Designing an antibody Fv against mercuric reductase

The site on this Bacillota mercuric reductase posed a problem of mixed chemistry. Its helices and loops placed methionine, cysteines and small residues close to glutamates and basic side chains. A binder had to cover the nonpolar parts while leaving the charged groups either solvated or suitably paired. The structures and outcomes described here were all computed, so every ranking reflects a predicted interface and no measured affinity.

The target sequence, possibly a single domain of the enzyme: MKVTLKIEGMACGMCEAHVCETIRKAVPDAKKVKASKRKGTATFVTDQSLSKDELAKAIEETGYTCTGMDVD

The starting heavy and light variable domains: VH: QVQLQESGPGLVKPSETLSLTCSISGVSISSGFWSWIRQSPGKGLEWIGYIHNGRNTYYNPSLKSRLTISVDTSKNQFSLKITSVTAADTAVYYCASLGLDPDKESVYWGQGTPVTVSS VL: EIVLTQSPATLSVSPGGRASLSCRASQSDVDKFSWYQQKPGQAPRLVIYGDFTLQTDISPRFSGSRSGTDFNLTISRMQSGDFAVYFCQQYYSIPLTFGQGTKLEIK

Structure prediction before any mutation:
């Protein structure tokens, strides 16, 4: 399934990498992990079930704001 | 003008703790990525770890069990401690910053401070 | 851990000539990549970030390129200030890693 997060506070390329690393740590089977400061989004693919609250908490604990999550 | 400066003892005995401080001027440590990096003839440039926004610390797994990076926001400083040092920890130590300007990639490095681990 | 392997270890170029330095990443999809220049007794200086973007105050004689896992730094019309050691660096994932360096020296 494809997951799209809406994220505020990514100001630079290092921020994009930081968000991607946080996702890979929180969702170990995550693939195609990408973050875009321009779009304010991060996307990945996973076969695991997700806790939306746990993932959002992980993102916010690293210093960004998660404002939404869509699962397709 | 952003400036970073390392300070600390240049000689440390084996098995003791290496301790360095980076003093920052021209910008607040409360935002950005603040890193320790070392350079030696044997291992080249090696990232030690960073602290993000004065809050979240991240360490190189190869050193993690011996590392502490901490911050003193009132002094606008961050520090490095490496416990149980050996000759392999002999290097020039740099502090550096990234991500200080949202419109461009700003990178600032200290001058570097040599540390020798020797009896 | 992403290993960056630079080649050659040393490259000799005449002033006014053209240098091409290579860095290979041990992993695909590395899209956070930089080049640093270092002169004796100095801290590294950022030259290129985000694969191809020149840092402010860096001459357009410097350019970066990528093919798959291979990254190249090209310096045209070599000037005396360009002879230094060059490091590639990835900031795609922790731990951040550097290549072992290429020394660019006068032929």
């Amino acid at each position: 399934m494809k997951v799209t997060l809406k994220i505020e506070g990514m100001a630079c390329g290092m921020c994009e990498a930081h968000v991607c690393e946080t996702i890979r740590k929180a969702v170990p089977d995550a693939k195609k992990v990408k973050a875009s400061k321009r779009k304010g989004t991060a996307t990945f693919v996973t076969d695991q079930s997700l806790s939306k609250d746990e993932l959002a908490k992980a993102i916010e604990e690293t210093g960004y704001t998660c404002t939404g999550m869509d699962v397709d | 003008q952003v400036q970073l400066q390392e300070s600390g003892p240049g000689l440390v005995k084996p098995s003791e703790t290496l301790s360095l401080t980076c003093s920052i001027s021209g910008v607040s440590i409360s935002s950005g990525f603040w890193s320790w990096i070392r350079q030696s003839p044997g291992k080249g440039l090696e990232w030690i770890g960073y602290i993000h926004n004065g809050r979240n610390t991240y360490y190189n797994p190869s050193l993690k069990s011996r590392l502490t990076i901490s911050v003193d926001t009132s002094k606008n400083q961050f520090s490095l401690k490496i416990t149980s040092v050996t000759a392999a920890d002999t290097a020039v130590y740099y502090c550096a910053s990234l991500g200080l300007d949202p419109d461009k990639e700003s990178v600032y490095w200290g001058q570097g401070t040599p540390v020798t681990v020797s009896s | 851990e992403i290993v960056l392997t630079q080649s050659p270890a040393t490259l000799s170029v005449s002033p006014g000539g053209r240098a091409s330095l290579s860095c290979r990443a041990s992993q695909s999809d590395v899209d956070k990549f930089s080049w640093y220049q270092q002169k004796p007794g100095q801290a590294p200086r950022l030259v290129i970030y985000g694969d191809f973007t020149l840092q402010t105050d860096i001459s357009p004689r410097f350019s970066g390129s990528r093919s798959g896992t291979d990254f190249n730094l090209t310096i045209s019309r070599m000037q005396s200030g360009d002879f230094a050691v060059y490091f590639c660096q990835q900031y795609y994932s922790i731990p951040l890693t550097f290549g072992q360096g290429t020394k660019l020296e006068i032929k």

Numbering runs sequentially along each chain and follows no antibody scheme. Binder residues are labelled heavy or light.

In the starting model, heavy F33, Y50 and L98 and light Y91 gathered around target M14, while heavy F33, H52 and Y58 met target H18. Light K32, Y92 and I94 faced target E16, R24 and E21, respectively. Each variant was compared with the working design, meaning the best obtained up to that point.

Variant 1. Light Y91E ranked worse and was set aside. The tyrosine, in CDR-L3, had rested against target G13 and M14, but with glutamate the complex could not be modelled with confidence. A carboxylate is costly to bury beside a methionine, which may explain the loss, although there were no reliable new contacts to test that idea against.

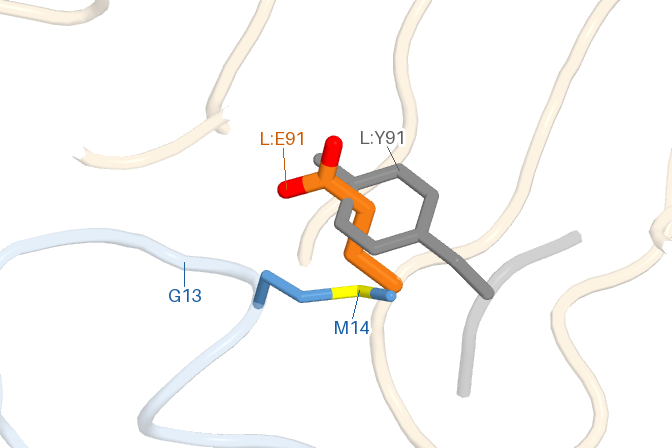
Light Y91E near target G13 and M14, with the old side chain in gray, the new one in orange and target residues in blue. Each close-up shows one of several predicted models, with close polar atoms joined by dashes; the text counts only contacts that most of the models share.

Variant 2. Heavy W34Q gave a predicted gain and entered the working design. Neither tryptophan nor glutamine at this CDR-H1 position made steady contact with the target. Elsewhere, heavy H52 acquired a hydrogen bond to target Y64. Position 34 normally points into the antibody domain, so the substitution may have shifted the neighbouring loops, but its own contacts did not explain the result.

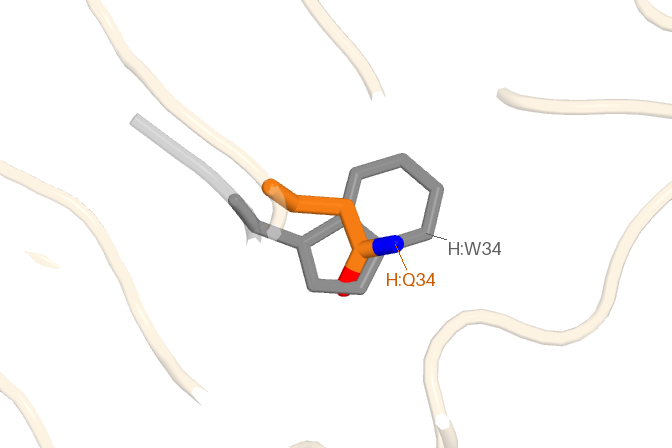
Heavy W34Q, with no target residue near enough to be drawn.

Variant 3. Light Y91S produced a large predicted loss and was discarded. Where tyrosine had covered target G13 and M14, serine only grazed G13 and A17. Heavy Y50 picked up contact with M14, but light K32 left G13, and light Y92 lost its hydrogen bonding and packing with target R24. Serine offers a hydroxyl without the ring, and the missing bulk probably loosened the fit of the surrounding light chain.

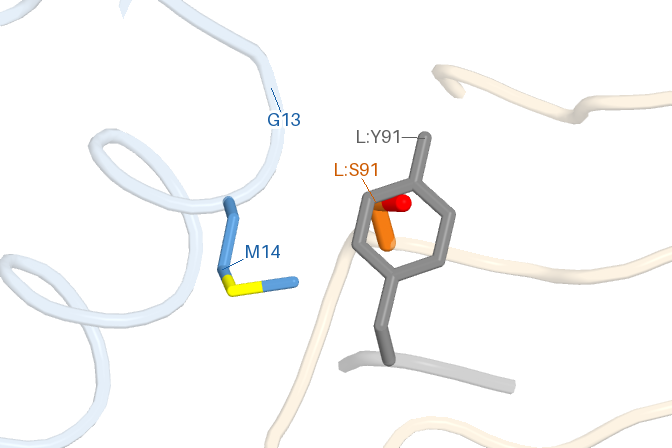
Light Y91S beside target G13 and M14.

Variant 4. Heavy H52Y left the ranking about level, so histidine stayed. In CDR-H2, histidine had lain against target H18 and Y64, forming hydrogen bonds to Y64 and the backbone of T62. Tyrosine kept the H18 and Y64 interactions and added contact with target G63, but gave up the bond to T62. Either polar aromatic ring seemed to suit this spot, with extra coverage perhaps offsetting the lost bond.

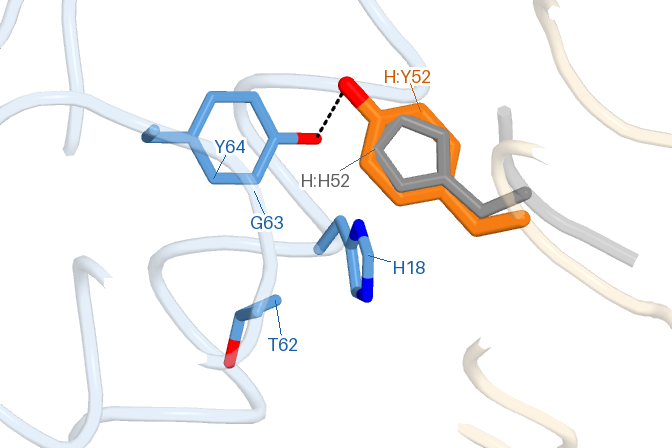
Heavy H52Y among target H18, T62, G63 and Y64.

Variant 5. Heavy L100S made no clear difference and was not adopted. This CDR-H3 leucine had touched target A11, whereas serine had no lasting contact. Since a nonpolar side chain could be traded for a small polar one without evident cost, the A11 contact probably contributed little.

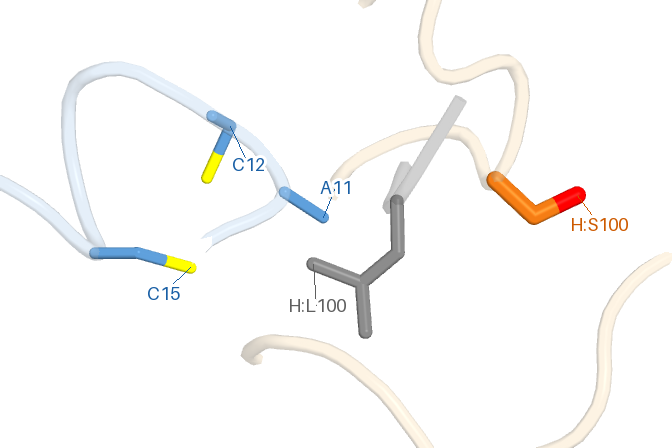
Heavy L100S near target A11, C12 and C15.

Variant 6. Light I94T ranked better and joined heavy W34Q in the working design. By this stage the CDR-L3 isoleucine only brushed target E21. Threonine sat against that glutamate and hydrogen-bonded to it through both backbone and side chain. Light K32 also gained contact with target A17, while light Y91 lost G13. Threonine keeps isoleucine's branched shape but carries a hydroxyl, which plausibly made it a better neighbour for a carboxylate.

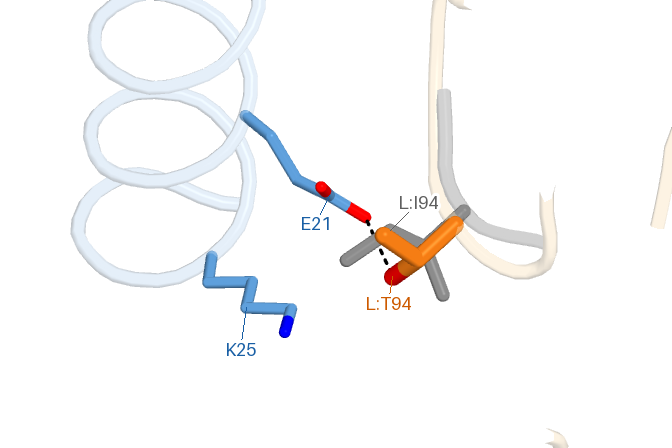
Light I94T next to target E21 and K25.

Variant 7. With heavy F33R came a large predicted loss, and phenylalanine was retained. Its CDR-H1 ring had spanned target M14, C15 and H18, of which arginine reached only M14. Heavy N53 gained a hydrogen bond to the target G63 backbone and light Y91 met A17, but the salt bridge from light K32 to target E16 disappeared. A flexible, charged chain was probably a poor replacement for a flat ring over these sulfur-containing and aromatic residues.

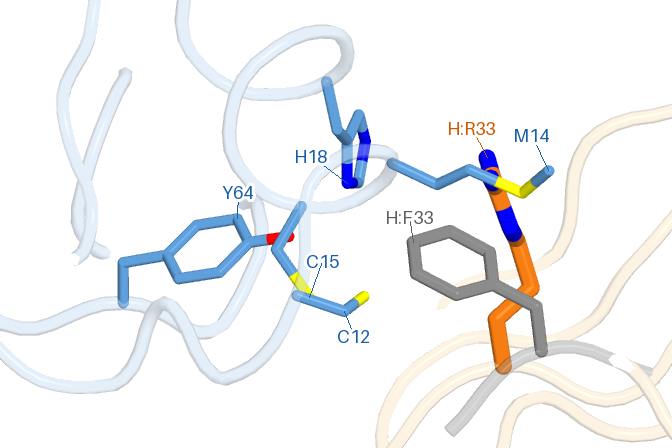
Heavy F33R with target C12, M14, C15, H18 and Y64.

Variant 8. Heavy L100Y ranked about the same, leaving the working design unchanged. Leucine no longer had steady target contact in the current model. Tyrosine reached target A11 and C12, and light Y91 regained G13. Together with the serine result, this suggested a tolerant edge of the interface, where added contact did not necessarily improve the prediction.

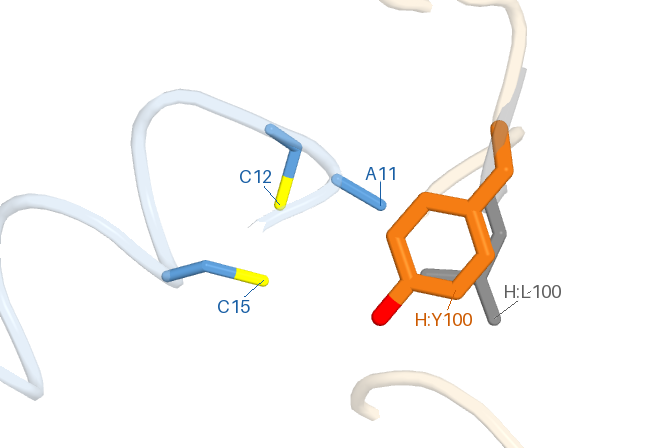
Heavy L100Y near target A11, C12 and C15.

Variant 9. Heavy E105W was a predicted loss and went no further. The CDR-H3 glutamate had touched target C12, accepted a hydrogen bond from the G13 backbone and formed a salt bridge with K37. Tryptophan replaced these interactions with packing against G13 and M14. Light Y91 gained target A17, while light K32 lost its salt bridge to E16. A backbone amide and a lysine are natural partners for a carboxylate, and extra nonpolar surface apparently could not make up for leaving them.

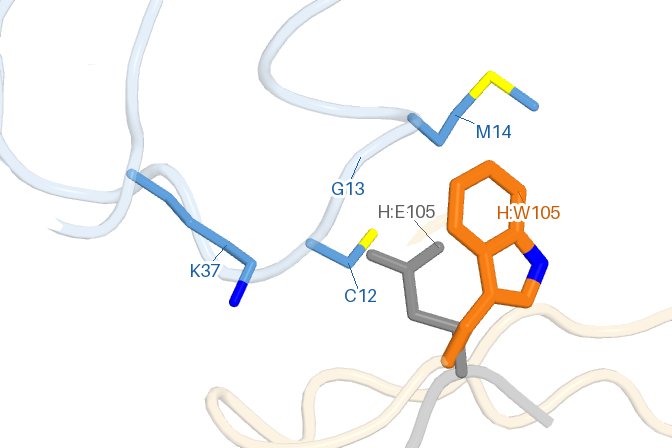
Heavy E105W among target C12, G13, M14 and K37.

Variant 10. Light Y91R ranked below the working design and was dropped. Arginine contacted target M14 just as tyrosine had, but heavy E105 lost its interactions with target C12, G13 and K37. The new positive charge may have drawn that glutamate away or disturbed its loop. Keeping the local contact was evidently not enough when another part of the interface came apart.

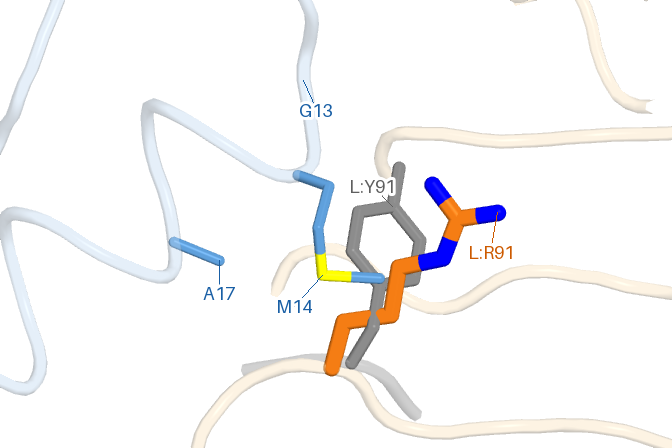
Light Y91R beside target G13, M14 and A17.

Variant 11. Light T94N ranked worse, so threonine remained. Its hydrogen bonds and close fit to target E21 gave way to a glancing contact, although light Y91 recovered target G13. Asparagine can also donate hydrogen bonds, so polarity alone did not seem sufficient. Given the earlier isoleucine result, the position probably favored a hydroxyl held at just the right distance.

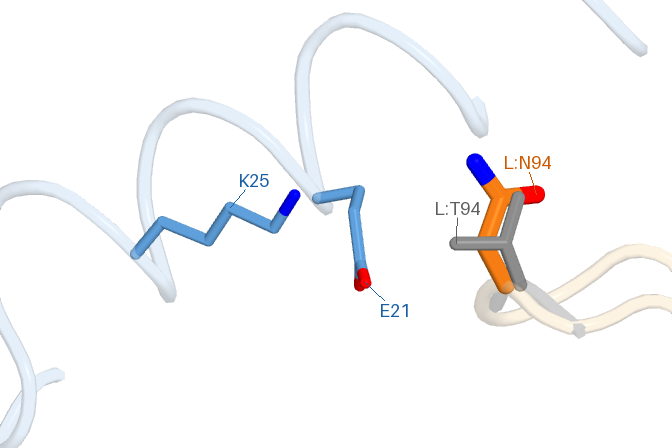
Light T94N next to target E21 and K25.

Variant 12. A predicted loss followed light Y92L, which was not kept. This CDR-L3 tyrosine had lain against target R24 and hydrogen-bonded to it through backbone and side chain. Leucine only skimmed A17 and R24. Light K32 also lost target A17, while light Y91 gained G13. Tyrosine can offer arginine both an aromatic face and a hydroxyl, and leucine's lack of either probably mattered.

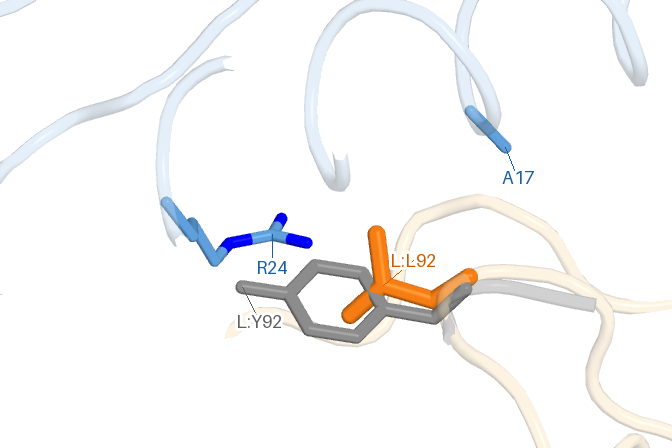
Light Y92L near target A17 and R24.

Variant 13. Light Y92G ranked far worse and was rejected. The hydrogen bonds and packing with target R24 gave way to faint contact with A17 and R24, and a new contact between heavy F33 and target C12 did not compensate. Even the backbone bond vanished, though glycine retains the atoms needed for it. The tyrosine side chain may therefore have helped hold the loop and the arginine in register.

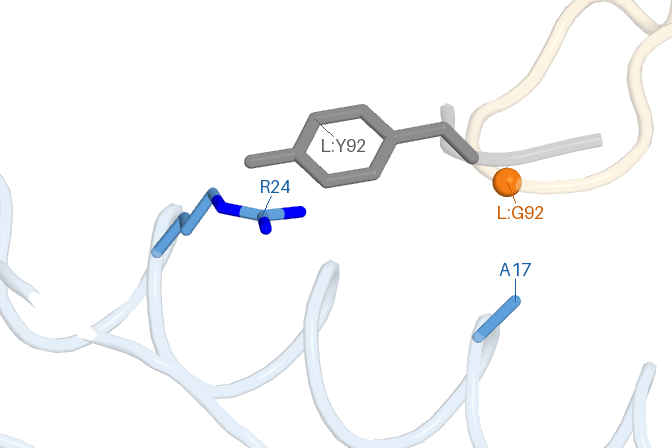
Light Y92G near target A17 and R24.

Variant 14. Light Y92I brought a large predicted loss, and tyrosine stayed in place. Isoleucine made only marginal contact with target A17 and R24, preserving none of tyrosine's hydrogen bonding. Aliphatic bulk thus appeared unable to stand in for the ring and hydroxyl. Branching near the backbone might explain why isoleucine fared worse than leucine, but their contacts did not distinguish them.

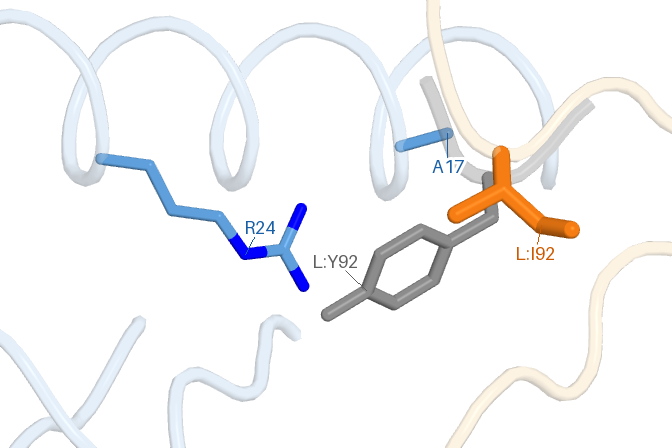
Light Y92I near target A17 and R24.

Variant 15. Light K32F yielded a predicted gain and was added to the working design. The CDR-L1 lysine had formed a salt bridge with target E16 and touched A17. Phenylalanine gave up the bridge and lay across E16, A17 and C20. Heavy K104 also gained contact with target A11, and light Y91 with A17. An exposed salt bridge competes with water, so covering this stretch of helix may have been worth more. The result also cautioned against blaming the earlier heavy F33R and E105W losses on that bridge alone.

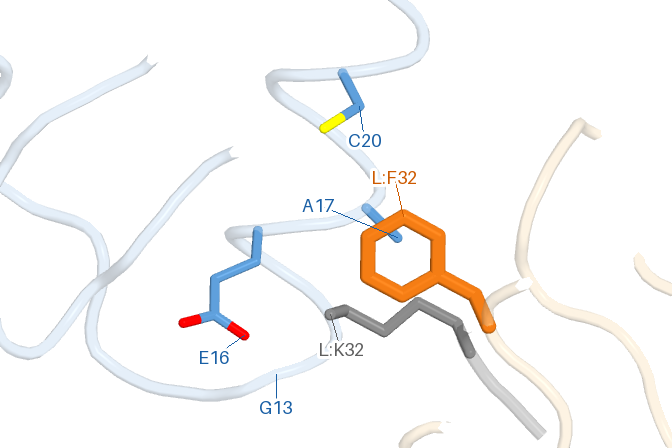
Light K32F with target G13, E16, A17 and C20.

Variant 16. Light Y91L ranked worse and was not carried forward. Tyrosine now contacted target M14 and A17, whereas leucine kept only M14, and heavy N56 lost contact with target T62. Acidic, small polar, basic and aliphatic replacements had all fallen short here, suggesting that the breadth and shape of tyrosine mattered beyond simple hydrophobicity.

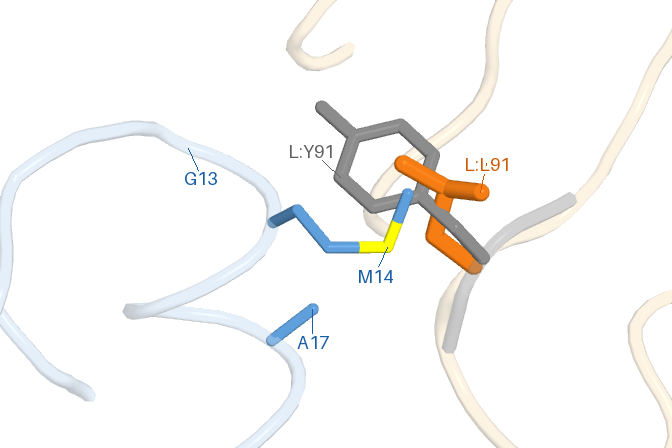
Light Y91L beside target G13, M14 and A17.

The best design overall was variant 15, carrying heavy W34Q + light I94T + light K32F. It ranked far better than the starting design, and its interface was predicted with confidence.

Its sequences: VH: QVQLQESGPGLVKPSETLSLTCSISGVSISSGFQSWIRQSPGKGLEWIGYIHNGRNTYYNPSLKSRLTISVDTSKNQFSLKITSVTAADTAVYYCASLGLDPDKESVYWGQGTPVTVSS VL: EIVLTQSPATLSVSPGGRASLSCRASQSDVDFFSWYQQKPGQAPRLVIYGDFTLQTDISPRFSGSRSGTDFNLTISRMQSGDFAVYFCQQYYSTPLTFGQGTKLEIK

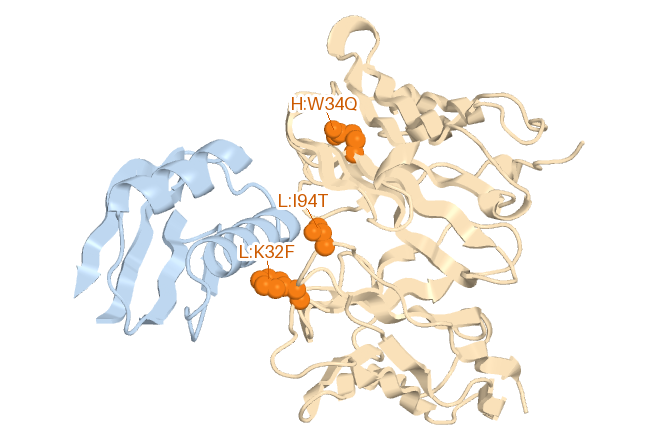
The final complex, with the target in pale blue, the binder in pale orange and the side chains that differ from the start as orange spheres.

For this target, the predictions favored aromatic cover over the helix: heavy F33 across target C12, M14, C15 and H18, light Y91 against M14 and A17, and light F32 over E16, A17 and C20. Heavy L98 and light L96 also contacted M14, and heavy Y58 bonded to H18, though none of these was varied. Around that centre, the models preferred closely matched polar partners: light Y92 for target R24, light T94 for E21, and heavy E105 for the G13 backbone and K37. Heavy 52 accepted histidine or tyrosine, heavy 100 tolerated small and large side chains, and glutamine at heavy 34 helped for reasons that remained unclear. The predictions argued against charge at heavy 33 or light 91, against giving up either tyrosine at light 91 and 92, and against trading the well-placed hydroxyl at light 94 or carboxylate at heavy 105 for a bulkier side chain.